# Recognizing a Phenylalanine Among Aspartates: A Nanobody on a Thiolation Domain

The most distinctive feature of this site is an exposed phenylalanine on the target, with aspartates close by. A binder here must cover an aromatic ring and answer negative charge at the same time. The target is an amino acid thiolation domain containing protein from Pseudonocardiaceae; the binder is a nanobody. Everything below, structures and binding alike, is computed by a model and has not been measured.

Target sequence: MDSALADLGREYEVVVGRPLDRPHLDIFDLGLDSMAVLALIGRLRDLGYPVRMDDFVNAESLHEVARAMAGTRA

Starting nanobody: QVQLVESGGGLVQAGGSLRLSCAASGSISIILRMGWYRQAPGKERELVAAIKQNGSTKYADSVKGRFTISRDNAKNTVYLQMNSLKPEDTAVYYCNFYVLELEGGIPEFYDYWGKGTPVTVSS

The predicted pose of the binder on its target:
Amino acid sequence: MDSALADLGREYEVVVGRPLDRPHLDIFDLGLDSMAVLALIGRLRDLGYPVRMDDFVNAESLHEVARAMAGTRA
Amino acid sequence: QVQLVESGGGLVQAGGSLRLSCAASGSISIILRMGWYRQAPGKERELVAAIKQNGSTKYADSVKGRFTISRDNAKNTVYLQMNSLKPEDTAVYYCNFYVLELEGGIPEFYDYWGKGTPVTVSS
């Protein structure tokens, strides 16, 4: 969780240009467009996380995405 | 173009119930999230409830246990059952859809909003 959330936050800041300071929000409430989400997916896949668009669209929050990331990088 | 039409608002006494409906007209591709927001005079608009394409739901803390969001995907319609209404629930309620469109194979998010339906809960 901690390293997955840290990776997500770092890559989010690179893509979005602002820190991930509200990880309890979903992508819609954070105001992310589809291109930002696709870029974030690409960067996280480069780190070895097998994330997909559905993981972001269906998550209640980016915390939930990070939790799922922690479970899949084994 | 997509238009969202809310209905079911009105005046009700505290402790009462209302059921809001919001139907989309026009061509819609994939609906990612349907939701209800509300705005009371002098306050910012707040999320009340949302339902994702996978069926998962979330609620504002102030309405948990009293409000239930549901949908009919065949009719592109979202509902909000509001029970045990309180005067602080008084607001204009707006429905909102987030939709995925493929523009030349590229996913694009679009959001649509209804005009709002007023709800007044008298004490």
């Amino acid at each position: 969780m901690d390293s997955a959330l840290a990776d997500l936050g770092r890559e989010y800041e690179v893509v979005v240009g602002r820190p991930l300071d509200r990880p309890h929000l979903d992508i819609f409430d954070l105001g992310l467009d589809s291109m930002a989400v696709l870029a974030l997916i690409g960067r996280l896949r480069d780190l070895g996380y097998p994330v997909r668009m559905d993981d972001f669209v269906n998550a209640e929050s980016l915390h939930e995405v990070a939790r799922a990331m922690a479970g899949t990088r084994a | 173009q997509v238009q969202l039409v809310e209905s079911g608002g009105g005046l009700v006494q505290a402790g009462g119930s209302l059921r809001l409906s919001c139907a989309a007209s026009g061509s819609i591709s994939i609906i990612l999230r349907m939701g209800w927001y509300r705005q009371a005079p002098g306050k910012e608009r707040e999320l009340v409830a949302a339902i994702k394409q996978n069926g998962s739901t979330k609620y504002a803390d102030s309405v948990k246990g009293r409000f239930t969001i549901s949908r009919d995907n065949a009719k592109n319609t979202v509902y909000l059952q509001m029970n045990s209404l309180k005067p602080e629930d008084t607001a204009v309620y707006y429905c909102n859809f987030y939709v995925l469109e493929l523009e030349g194979g590229i996913p694009e998010f679009y959001d649509y909003w209804g005009k709002g339906t007023p709800v007044t809960v008298s004490s």

Residues are numbered sequentially along each chain as shown. The phenylalanine is target F28, and the nearby acids include target D26 and D29. In the starting design, binder L32 and R33 (CDR1) and Y98 and F109 (CDR3) all touch F28. Binder R33 also forms salt bridges with D26 and D29, while K52 and K58 (CDR2) pair with D26 and D29 respectively. This design is the first template; each variant is compared with the template of its moment.

## F109S

Binder F109, in CDR3, lies against target I27, F28, D33, S34 and M53. The change replaces its aromatic ring with a small, polar hydroxyl side chain.

Computed binding goes down sharply, and the template stands. The model no longer places the complex reliably, so no new contacts can be read. Serine is probably too small and polar to replace the ring's apolar contacts.

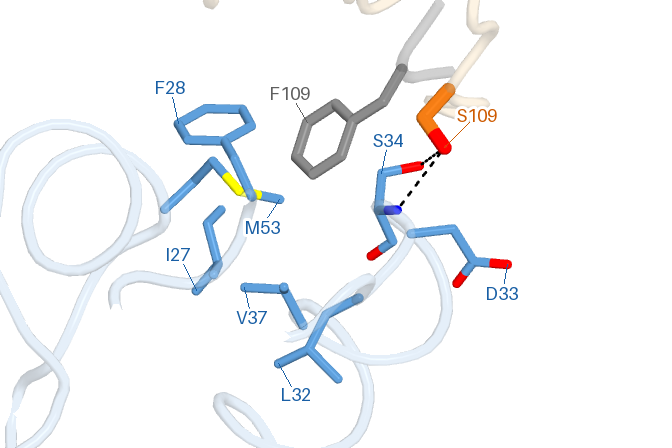
Binder F109S, with the old side chain in gray, the new one in orange and target residues I27, F28, L32, D33, S34, V37 and M53 in blue. Throughout, dashed lines are the polar contacts of just the one model drawn; the text goes by what most predictions agree on, which may be fewer bonds.

## K52L

Binder K52, in CDR2, forms a salt bridge with target D26, hydrogen-bonds through its side chain to the backbone of V57 and A59, and rests on N58. Leucine is of middling size but has no charge and no hydrogen-bonding group.

Computed binding goes up, and L52 joins the template. The new side chain touches target N58 and E60. Nearby, the backbone of binder N54 gains a hydrogen bond to N58, and binder K58 now contacts E60. Apolar contact seems to outweigh the lost polar links, though the neighboring gains may contribute.

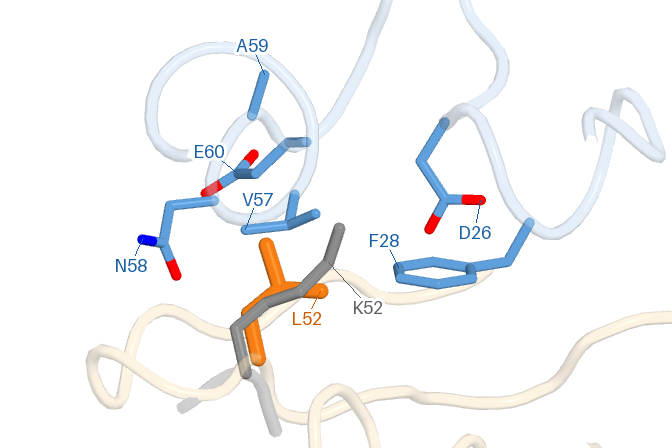
Binder K52L beside target residues D26, F28, V57, N58, A59 and E60.

## Y98Q

Binder Y98, in CDR3, touches target F28 and nothing else. Glutamine exchanges its aromatic ring for a flexible, polar amide.

Computed binding holds level, so Y98 stays in the template. Glutamine still reaches F28, which suggests that this edge of the phenylalanine does not demand an aromatic partner.

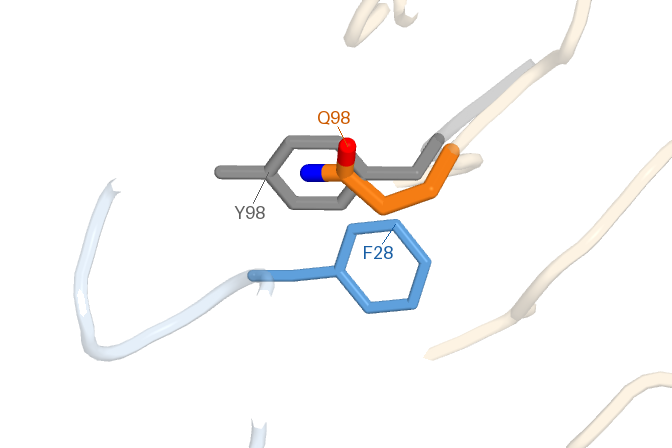
Binder Y98Q beside target residue F28.

## F109L

This variant returns to binder F109 and its contacts with target I27, F28, D33, S34 and M53. Leucine stays hydrophobic but gives up the flat ring.

Computed binding drops steeply, and F109 is kept. Leucine holds on to F28 alone, and binder K58 loses its contact with target E60. Hydrophobicity by itself appears insufficient here; the breadth of the aromatic ring likely matters.

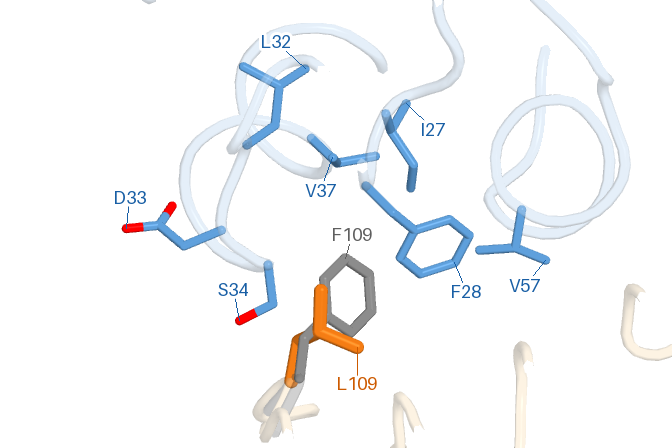
Binder F109L beside target residues I27, F28, L32, D33, S34, V37 and V57.

## L52I

Binder L52, now part of the template, touches target N58 and E60. Isoleucine has the same number of atoms, but branches closer to the backbone.

Computed binding goes down, and leucine remains. Isoleucine still meets N58 and E60, and binder F109 even gains contact with target V57. However, the hydrogen bond from the backbone of binder N54 to N58 disappears, which may account for part of the loss.

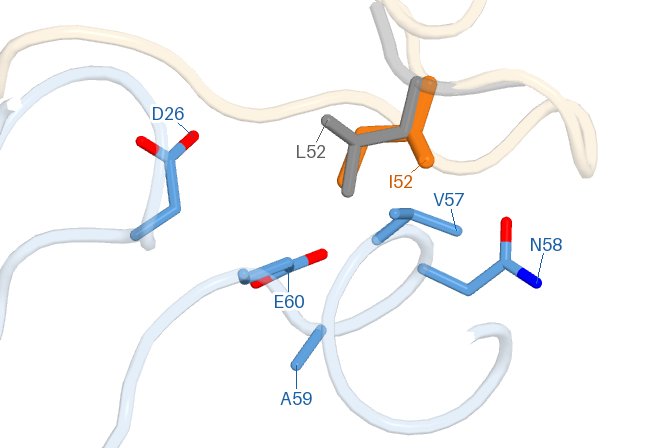
Binder L52I beside target residues D26, V57, N58, A59 and E60.

## L32R

Binder L32, in CDR1, sits against target F28. Arginine brings a longer side chain and a positive charge to a site that has acids nearby.

The result is a large fall in computed binding, and L32 stays. The model gives no dependable placement from which to read contacts. A charged group is probably a poor substitute for an apolar one against the phenylalanine, even with aspartates in the area.

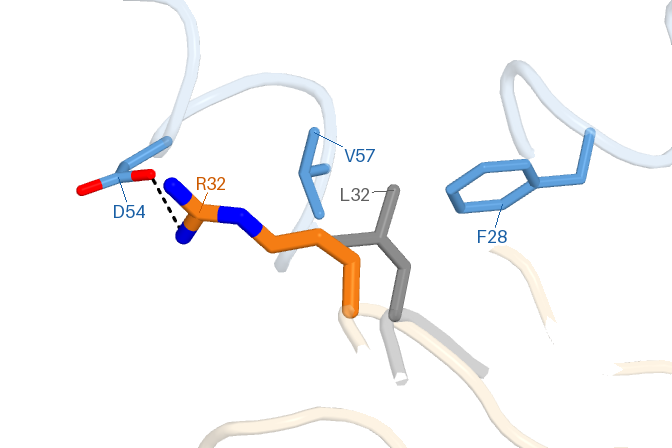
Binder L32R beside target residues F28, D54 and V57.

## R33V

Next to it in CDR1, binder R33 forms salt bridges with target D26 and D29 while also touching F28. Valine is short, hydrophobic and uncharged.

Computed binding goes down sharply; R33 is retained. The predicted complex is too uncertain for its contacts to be interpreted. Valine cannot pair with either aspartate, which is the likeliest cost.

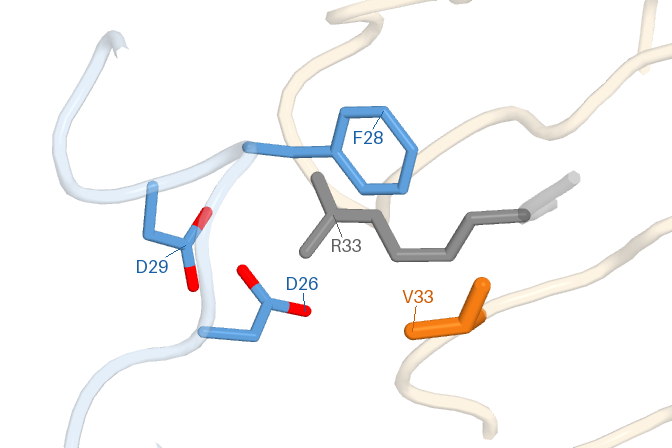
Binder R33V beside target residues D26, F28 and D29.

## E108R

Binder E108 lies in CDR3 between P107 and F109, and only grazes target S34. Arginine reverses its charge from negative to positive.

Computed binding goes up, and R108 joins L52 in the template. Contact remains slight, now at the margins of target S34 and M35, so contacts alone do not explain the gain. A positive charge may simply suit this acidic neighborhood better.

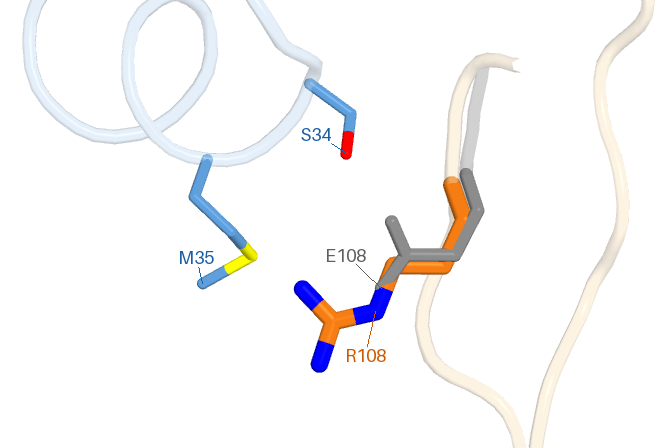
Binder E108R beside target residues S34 and M35.

## N54D

Binder N54, in CDR2, makes a backbone hydrogen bond to target N58 and also rests against it. Aspartate is nearly the same size, but carries a negative charge.

Despite the modest change in shape, computed binding goes down by a large margin, and N54 stays. Both listed interactions with N58 survive, so the contacts do not explain the result. Added negative charge facing an acidic target is one possible cause.

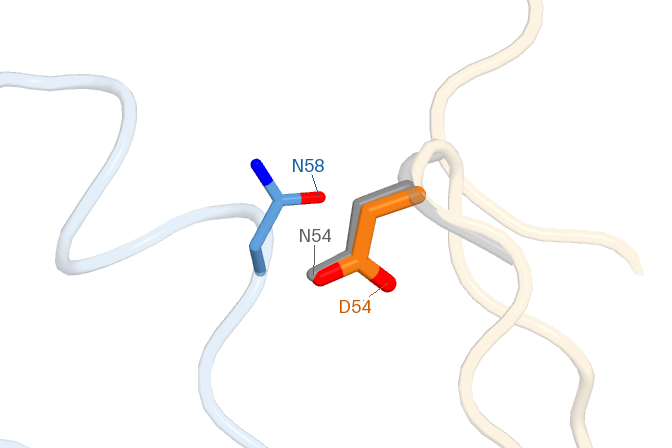
Binder N54D beside target residue N58.

## P107V

Binder P107, in CDR3, makes a backbone hydrogen bond to target S34, and its side chain touches L38. Valine is also hydrophobic, but lacks proline's ring.

Computed binding goes down, leaving P107 in place. The backbone hydrogen bond to S34 persists, while the contact with L38 is gone. That lost apolar contact may explain the decline.

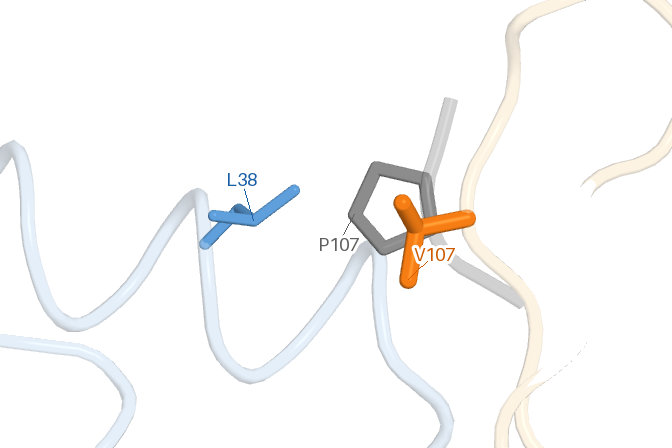
Binder P107V beside target residue L38.

## R33Y

Binder R33 still bridges target D26 and D29 and touches F28. Tyrosine offers an aromatic ring and a hydroxyl, but no positive charge.

Computed binding again falls a long way, and arginine is kept. No trustworthy arrangement emerges for the variant. An aromatic group might have suited F28, but it cannot replace the charge pairing with the two aspartates.

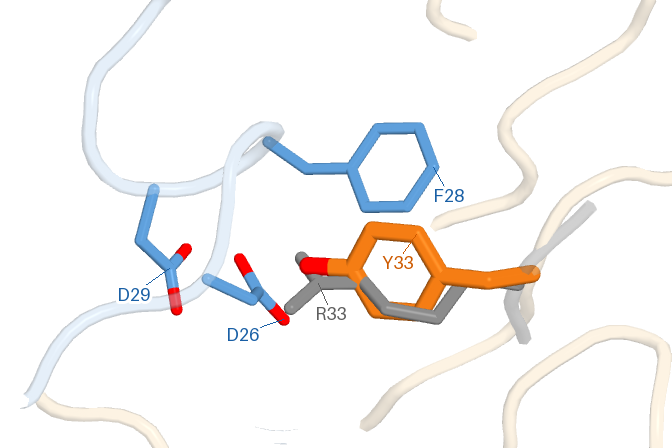
Binder R33Y, laid onto the earlier design's pose, beside target residues D26, F28 and D29.

## L32P

In the current template, binder L32 touches both target F28 and V57. Proline is apolar too, but more compact and rigid.

Computed binding goes down sharply, so L32 holds its place. Proline keeps F28 but loses V57, and the backbone hydrogen bond from binder N54 to target N58 also vanishes. New contacts, between binder S56 and target E60 and in a salt bridge from binder K58 to D29, do not compensate. Proline's smaller reach is a plausible cause.

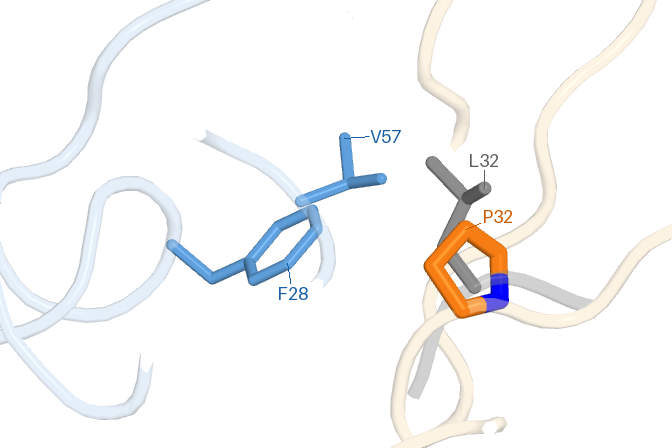
Binder L32P beside target residues F28 and V57.

## L52M

Binder L52 touches target N58 and E60. Methionine is similarly hydrophobic, but longer and unbranched.

Computed binding is essentially unchanged, and leucine stays in the template. Methionine keeps N58 but no longer touches E60. Its apolar character probably preserves most of what leucine offers.

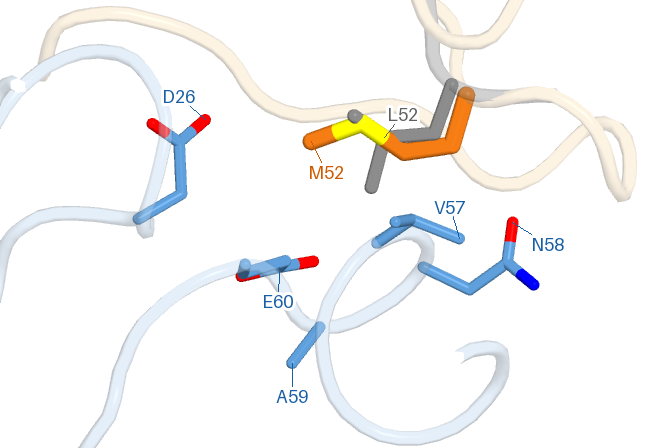
Binder L52M beside target residues D26, V57, N58, A59 and E60.

## R33G

The residue at stake is once more binder R33, with its salt bridges to target D26 and D29 and its contact with F28. Glycine removes the side chain altogether.

Computed binding goes down sharply, and R33 remains. The model cannot settle the complex well enough to show contacts. With no side chain, neither the charge pairing nor the cover over F28 can be supplied.

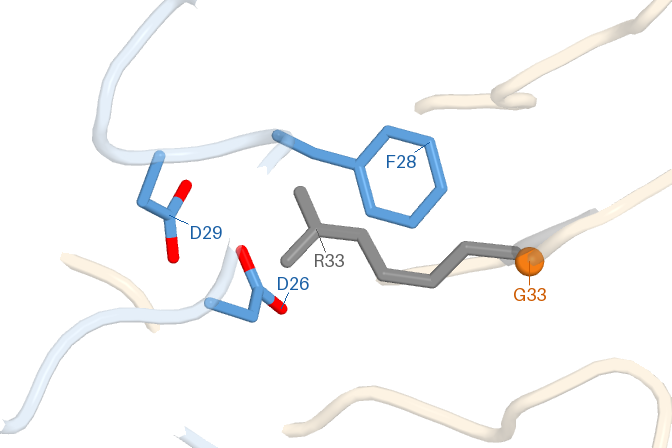
Binder R33G, laid onto the earlier design's pose, beside target residues D26, F28 and D29.

## L32W

Binder L32 contacts target F28 and V57. Tryptophan is aromatic and much larger, offering more surface if there is room for it.

Computed binding goes down heavily, and leucine is kept. The placement is too doubtful to yield contacts. Tryptophan may be too bulky for this position.

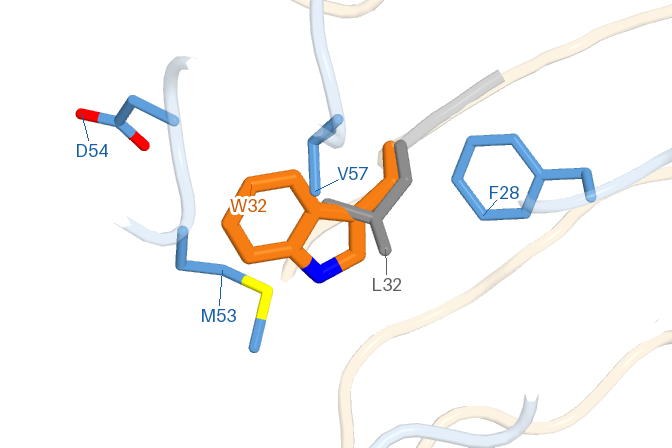
Binder L32W beside target residues F28, M53, D54 and V57.

## L52F

Binder L52 rests on target N58 and E60. Phenylalanine keeps the hydrophobic character and adds a broad aromatic ring.

Computed binding goes up, and F52 replaces L52 in the template. The ring touches target D26, F28, N58, A59 and E60, a wider footprint than leucine's. That added apolar surface is the likely source of the gain.

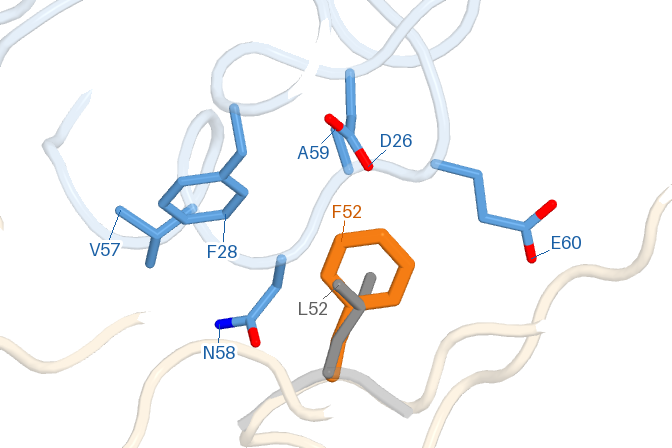
Binder L52F beside target residues D26, F28, V57, N58, A59 and E60.

## The resulting design

The best design differs from the start by K52F, reached through leucine, and E108R. Its computed binding is far higher than the starting design's, and the model is confident in the interface.

Best design: QVQLVESGGGLVQAGGSLRLSCAASGSISIILRMGWYRQAPGKERELVAAIFQNGSTKYADSVKGRFTISRDNAKNTVYLQMNSLKPEDTAVYYCNFYVLELEGGIPRFYDYWGKGTPVTVSS

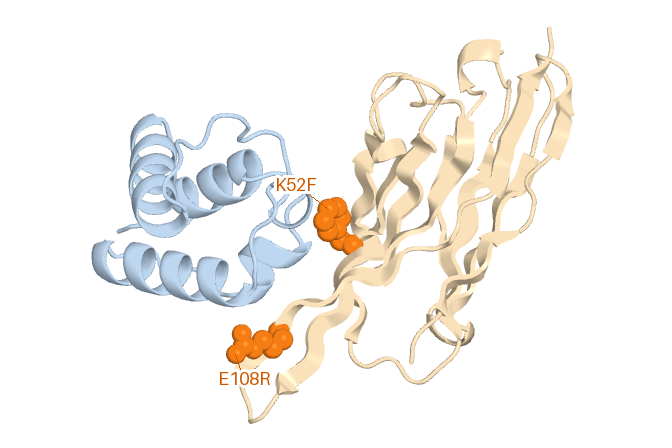
The whole complex, with the target in pale blue, the nanobody in pale orange and the side chains that differ from the start as orange spheres.

## What this target wants from a binder

The predictions favor a binder that covers target F28 with apolar side chains and meets D26 and D29 with positive charge. At position 33, arginine does both; valine, tyrosine and glycine all fare much worse. Position 32 favors leucine, with charged, compact and bulky replacements all costly.

Position 109 calls for a phenylalanine, since neither serine nor leucine suffices. Position 52 favors an apolar side chain with reach: phenylalanine is predicted best, leucine and methionine are close to each other, and isoleucine is weaker. Position 98 is more tolerant, accepting glutamine in place of tyrosine.

Other lessons rest on single variants. Proline is preferred to valine at 107, asparagine to aspartate at 54, and arginine to glutamate at 108, though contacts do not explain the last two. Binder Y37 and K58 also engage the target's acids, but were never varied. The predictions advise against adding negative charge to the binder's face, trimming the ring at 109, or giving up the arginine at 33.